# Substitutions in a minibinder against Glb1-2

The target was the globin domain of anaerobic nitrite reductase Glb1-2 from *Medicago truncatula*.

Target sequence: DFTEEQEALVVKSWNAMKNNSCDLSLKFFTKILEIAPPAKQMFSFLKDSNVPLEQNPKLKPHAMSVFLMTCESAVQLRKAGKVRVRESNLKKLGATHFKTGVQDEHFEVTKQALLETIEEAIPEMWSLAMKNAWAEAHDQLANAIKVEMK

Starting binder sequence: GLSEEEINKMLTERLKKLQKKVVEEDATEEDYEEYKEIAMAIFANMNKEGIKELLDFFDEHGEFVFKLLAPFL

Modelled complex:
């Protein structure tokens, strides 16, 4: 369950980080691949590429989209205390994840990468309360996506 | 040709136009595909003005986050 206090923590911390989203998105994506190297098979732009990661021209746009999607969704899901995402958009996202073979453990890798990225980005704001707020926000997003997977 | 700065400015202005169409419920399927292409170019260049415009839009219109960003995934 996501409290008003947890929502406020997520919003405050995102506002502190979003001007650095370019650097944070690359760090976030890199952490996913460091935690679980096989995860690169879940990203079509990496799956068949012979180009080193840092030279891949699709890295920046995908890292930004995944990072922004995660963080902005966390803010949007909690702004009114309820999920405000239309069911049809969730169905499309769930279908994509199902098609690519995403499993529950992949959501846990993303969660760990997110939490580590935030801790490193704003250590002065990091606390158990902040960690729990972002973990809950991520879990609610992940569960909403999983409901639409088959 | 156009400089990188001029291209980034044009991309940012086109992003603004497409976001307005989305808010006004005038966006077509072709507009959403163009949005994806424009956003990818903004991100690929790490175009700070375009990124700020996108973030400001989602701060005000967060209900469109999934609609506009989910196709990247």
């Amino acid at each position: 369950d996501f409290t008003e206090e947890q929502e406020a923590l997520v919003v405050k911390s995102w506002n502190a980080m979003k001007n650095n989203s370019c650097d944070l998105s690359l760090k976030f994506f890199t952490k996913i691949l460091e935690i679980a190297p096989p995860a690169k098979q879940m990203f079509s732009f990496l799956k068949d590429s012979n180009v080193p990661l840092e030279q891949n021209p699709k890295l920046k746009p995908h890292a930004m989209s995944v990072f922004l999607m995660t963080c902005e969704s966390a803010v949007q899901l909690r702004k009114a205390g309820k999920v405000r995402v239309r069911e049809s958009n969730l169905k499309k996202l769930g279908a994509t994840h199902f098609k690519t073979g995403v499993q529950d453990e992949h959501f846990e890798v993303t969660k760990q990468a997110l939490l580590e990225t935030i801790e490193e980005a704003i250590p002065e704001m990091w606390s158990l309360a902040m960690k729990n707020a972002w973990a809950e926000a991520h879990d609610q997003l992940a569960n909403a996506i999983k409901v639409e997977m088959k | 040709g156009l400089s990188e700065e001029e291209i980034n400015k044009m991309l940012t202005e086109r992003l603004k136009k497409l976001q307005k169409k989305v808010v006004e419920e005038d966006a077509t399927e072709e507009d959403y595909e163009e949005y994806k292409e424009i956003a990818m170019a903004i991100f690929a260049n790490m175009n700070k003005e375009g990124i700020k415009e996108l973030l400001d839009f989602f701060d005000e219109h967060g209900e469109f986050v999934f609609k506009l960003l989910a196709p990247f995934l």

All structures and binding effects described here were predicted by computation, not measured in a laboratory.

## The central helices and their flanking loops

The model suggested that M46D left affinity about where it was in the starting binder, which remained the template, or best design so far. In the loop after binder helix 2, Met46 had rested against target Cys22, Lys60 and Met64, whereas aspartate only grazed the first two. Either the methionine contributed little or new contacts elsewhere compensated.

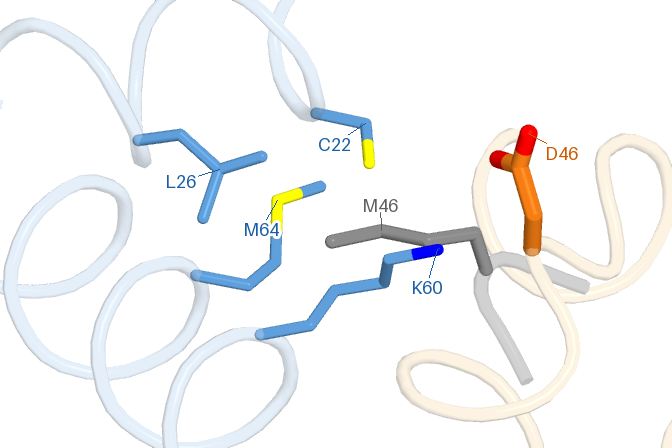
M46D near target Cys22, Leu26, Lys60 and Met64, with the old side chain gray, the new one orange and target residues blue. Throughout, dashed lines are the polar contacts of just the one model drawn; the text goes by what most predictions agree on, which may be fewer bonds.

Once F58Y, G62P and F72N were combined, the binder was predicted to bind more loosely than the template. In helix 3, Tyr58 kept little of phenylalanine's contact with target Glu72. Pro62 in helix 4 and Asn72 in the terminal loop formed hydrogen bonds, but binder Phe66 lost target Met69 and Ser73. The lost packing may have outweighed the gains, though no single substitution could be blamed.

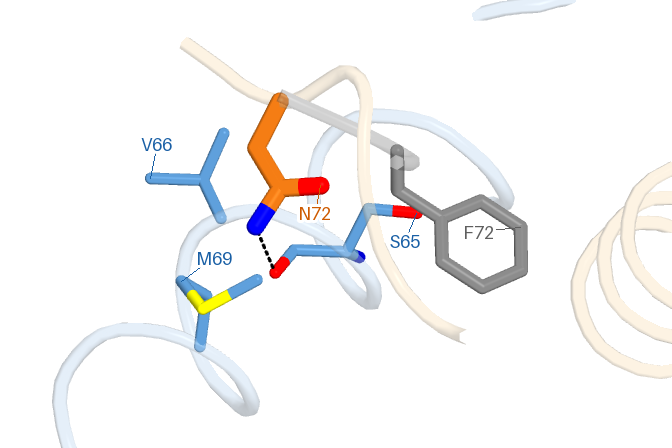
F72N with target Ser65, Val66 and Met69.

With A44Q, predicted affinity probably decreased. Both side chains at this helix 2 position lay against target Pro61, but in the mutant, binder Phe58 and Leu69 lost target Glu72 and Leu68, respectively. The longer glutamine may have disturbed a close fit.

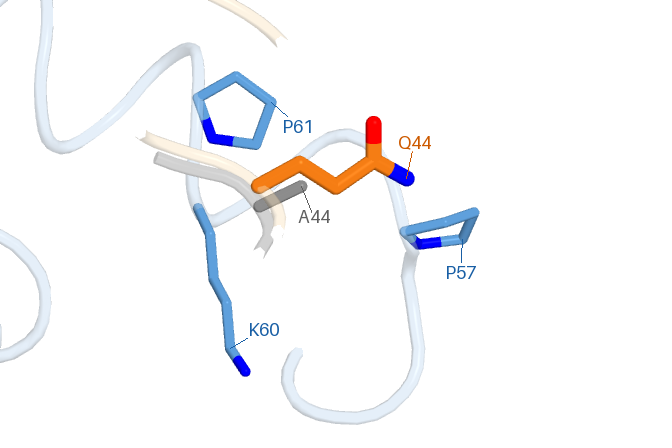
A44Q with target Pro57, Lys60 and Pro61.

M46D, L54I and A70P, placed together in the template, shifted predicted binding favorably, and this mutant became the template. Asp46 again only brushed the target, and Ile54 in helix 3 made no steady contact where leucine had grazed target Leu68. In the terminal loop, Ala70 had scarcely reached the target, whereas Pro70 settled against target Ser65, and binder Pro71 and Leu73 gained target Thr96 and Thr110. Proline may have restrained the loop in a useful shape, although A70P was never tested alone.

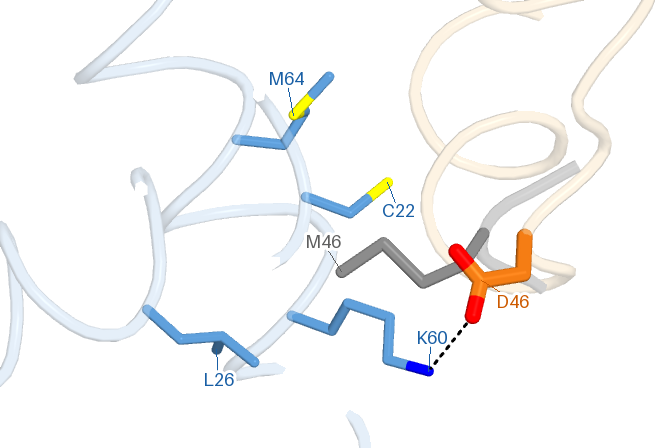
M46D in the triple mutant, with target Cys22, Leu26, Lys60 and Met64.

## Hydrophobic and charged sites on helices 3 and 4

The model suggested that F66L left affinity essentially unchanged, and the template was kept. Phe66 in helix 4 had nestled among target Met69, Val85, Leu93 and Leu141. Leucine retained Met69 and otherwise turned to target Asn89 and Leu90, so this largely nonpolar site appeared to accept more than one hydrophobic shape.

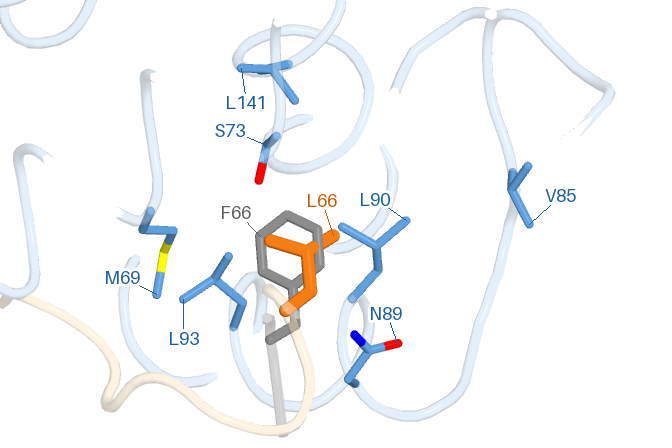
F66L with target Met69, Ser73, Val85, Asn89, Leu90, Leu93 and Leu141.

Once K67E was introduced, the binder was predicted to bind more tightly, and the substitution was carried forward. Lys67 in helix 4 had simply leaned on target Asn89. Glutamate hydrogen-bonded to that residue and formed a salt bridge with target Arg86. Matching the arginine with an opposite charge was the likely source of the gain.

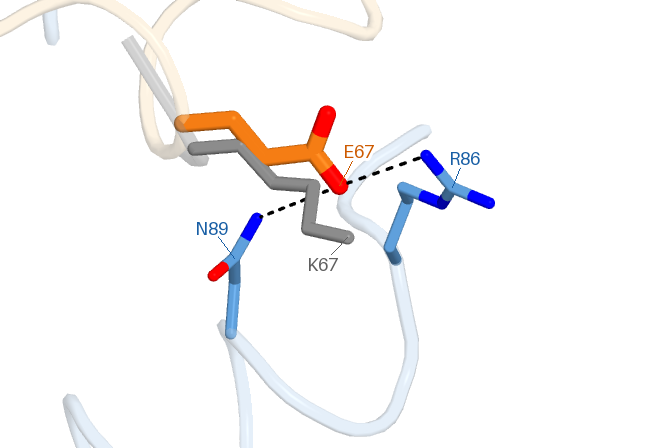
K67E with target Arg86 and Asn89.

With D59R, affinity was expected to fall below that of the template. Asp59 in helix 3 had formed a salt bridge with target Lys18 while lying near the like charge of target Glu72. Arginine reversed the arrangement, pairing with Glu72 but approaching the positive Lys18. The binder also shifted, and its Val65 and Phe66 lost target Met69. The new ion pair apparently could not repay these costs.

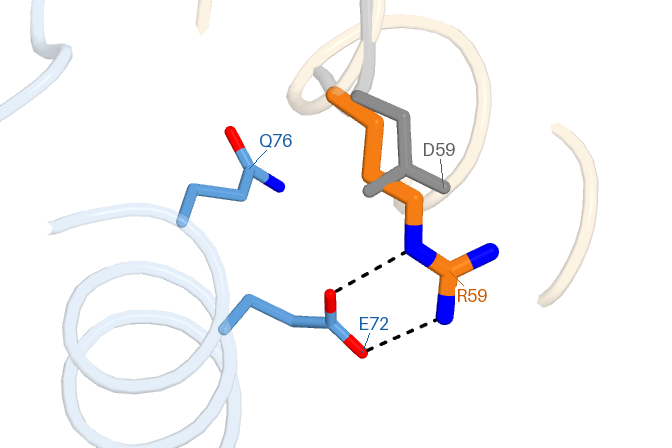
D59R with target Glu72 and Gln76, the old binder superimposed on the new pose.

## The terminal loop and sites across the binding face

F72I, placed in the template, left predicted binding about where it was and was not retained. Phe72 in the binder's terminal loop had contacted target Phe43, Val66 and Met69. Isoleucine kept the first two and exchanged Met69 for His62, suggesting that an aromatic ring was dispensable here.

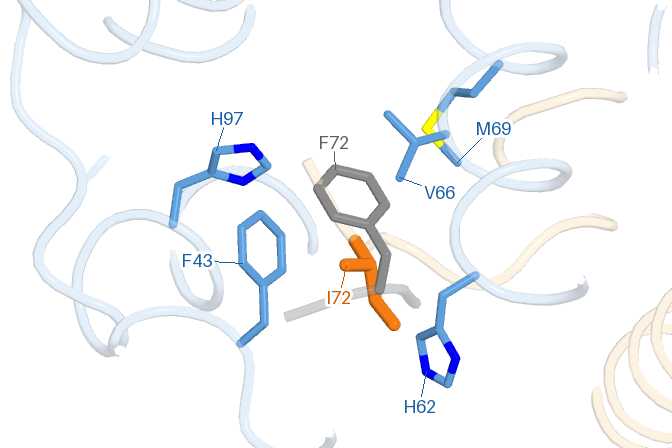
F72I with target Phe43, His62, Val66, Met69 and His97.

The model suggested that E67N lowered affinity relative to the template. The shorter, neutral asparagine still reached target Arg86 and hydrogen-bonded to its backbone, but the salt bridge and the hydrogen bond to target Asn89 were gone. New salt bridges from binder Glu29 and Glu33 did not rescue the mutant, which supported a specific role for glutamate at position 67.

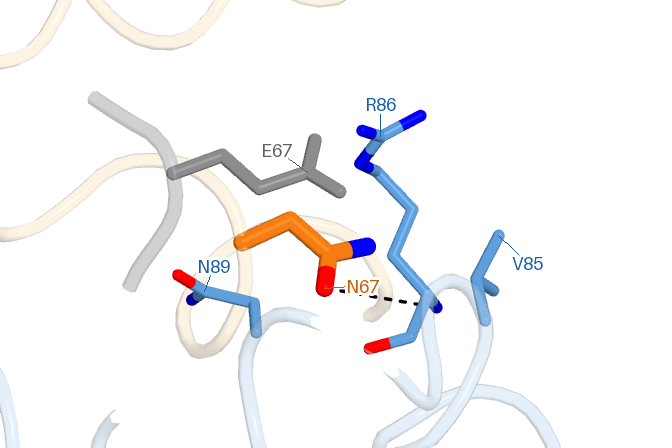
E67N with target Val85, Arg86 and Asn89.

Once I51M was made, the binder was predicted to hold the target more loosely. Ile51 in helix 3 had lightly touched target Cys22 and Met64, and methionine pressed more fully against Met64. However, binder Val65 lost target Met69, and binder Glu67 lost its hydrogen bond to target Asn89. Closer local contact may have come at the expense of the wider fit.

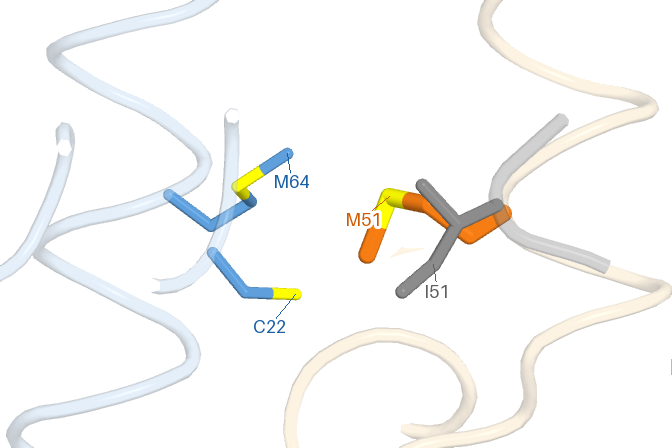
I51M with target Cys22 and Met64.

With D46N, affinity was expected to stay put, and the template kept its aspartate. Both loop residues merely skimmed target Cys22 and Lys60, so a negative charge here seemed to matter little despite the nearby lysine.

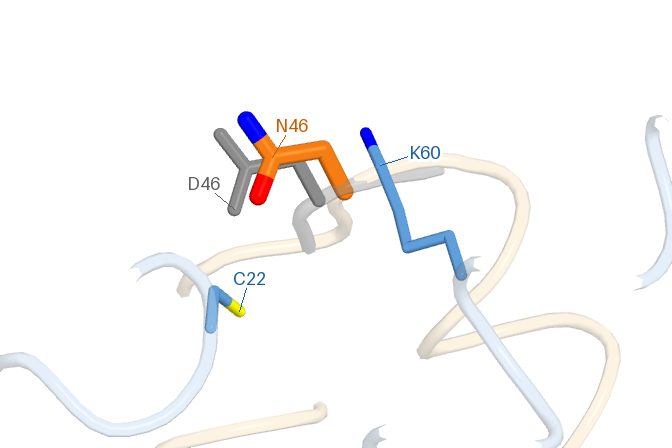
D46N with target Cys22 and Lys60.

E63W, E67Q and P70Y, placed together in the template, shifted predicted binding unfavorably. In helix 4, Trp63 met target Arg86, whereas glutamate had only grazed target Gln76 and Arg84. Binder Gln67 still touched target Arg86 and Asn89, but without the salt bridge or hydrogen bond. In the loop, Tyr70 preserved the backbone hydrogen bond to target Ser65. Losing the charge at position 67 was a plausible cause, as with E67N, but the three effects could not be separated.

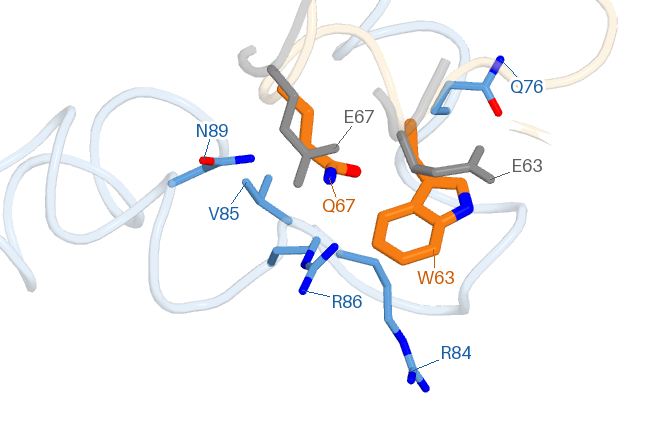
E67Q and E63W with target Gln76, Arg84, Val85, Arg86 and Asn89.

The model suggested that F72N alone left affinity slightly higher, and this mutant became the template. Asparagine gave up phenylalanine's contacts with target Phe43 and Met69, kept Val66 and hydrogen-bonded to target His62. That polar bond may have just outweighed the lost packing. F72N had fared worse alongside F58Y and G62P, which pointed to those partners or the earlier template as the difficulty.

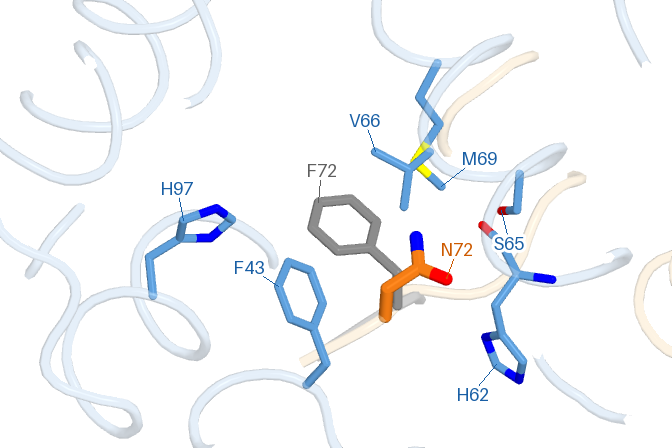
F72N with target Phe43, His62, Ser65, Val66, Met69 and His97.

Once F66Y was introduced, the binder was predicted to bind much as before, and phenylalanine was kept. Tyrosine preserved most of the ring's contacts and added a hydrogen bond to target Ser73, while exchanging target Leu141 for Asn89. The cost of burying a hydroxyl group may have offset the new bond.

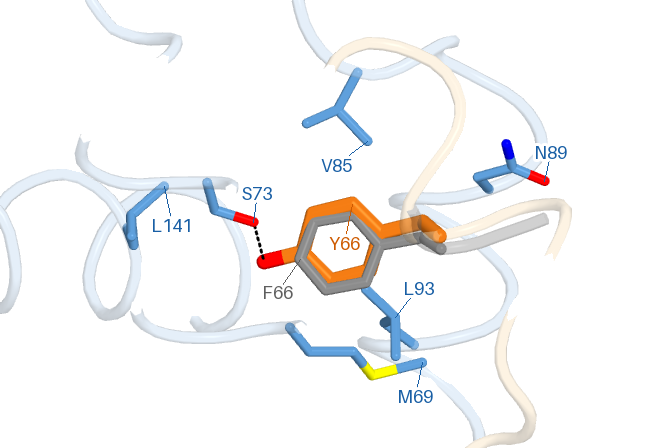
F66Y with target Met69, Ser73, Val85, Asn89, Leu93 and Leu141.

## The interface as a whole

The best design carried M46D, L54I, K67E, A70P and F72N. Its interface was modelled with confidence, and it was predicted to bind far better than the starting binder.

Final binder sequence: GLSEEEINKMLTERLKKLQKKVVEEDATEEDYEEYKEIAMAIFANDNKEGIKEILDFFDEHGEFVFELLPPNL

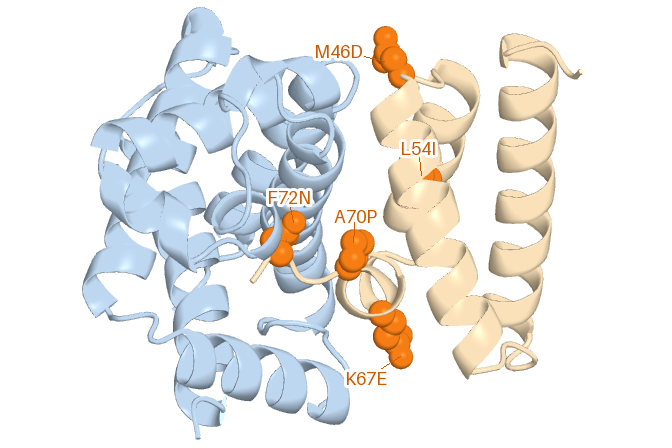
The final complex, with the target pale blue, the binder pale orange and side chains that differ from the start as orange spheres.

The predictions favored a hydrophobic center bordered by matched charges. Binder Met40, Phe43 and Ala44 covered target Pro61, while binder Leu55, Val65 and Leu69 lay over the patch formed by target Leu68 and Met69. Binder position 66 suited a large, mostly nonpolar side chain, with phenylalanine, leucine and tyrosine about equal. Acidic residues were favored at binder positions 59 and 67, opposite target Lys18 and Arg86. In the terminal loop, Pro70 belonged to a favorable combination, and Asn72 offered a slight advantage beside target His62.

Binder position 46 tolerated methionine, aspartate or asparagine. The predictions argued against arginine at 59, removing the negative charge at 67, methionine at 51 and, less certainly, enlarging Ala44 to glutamine.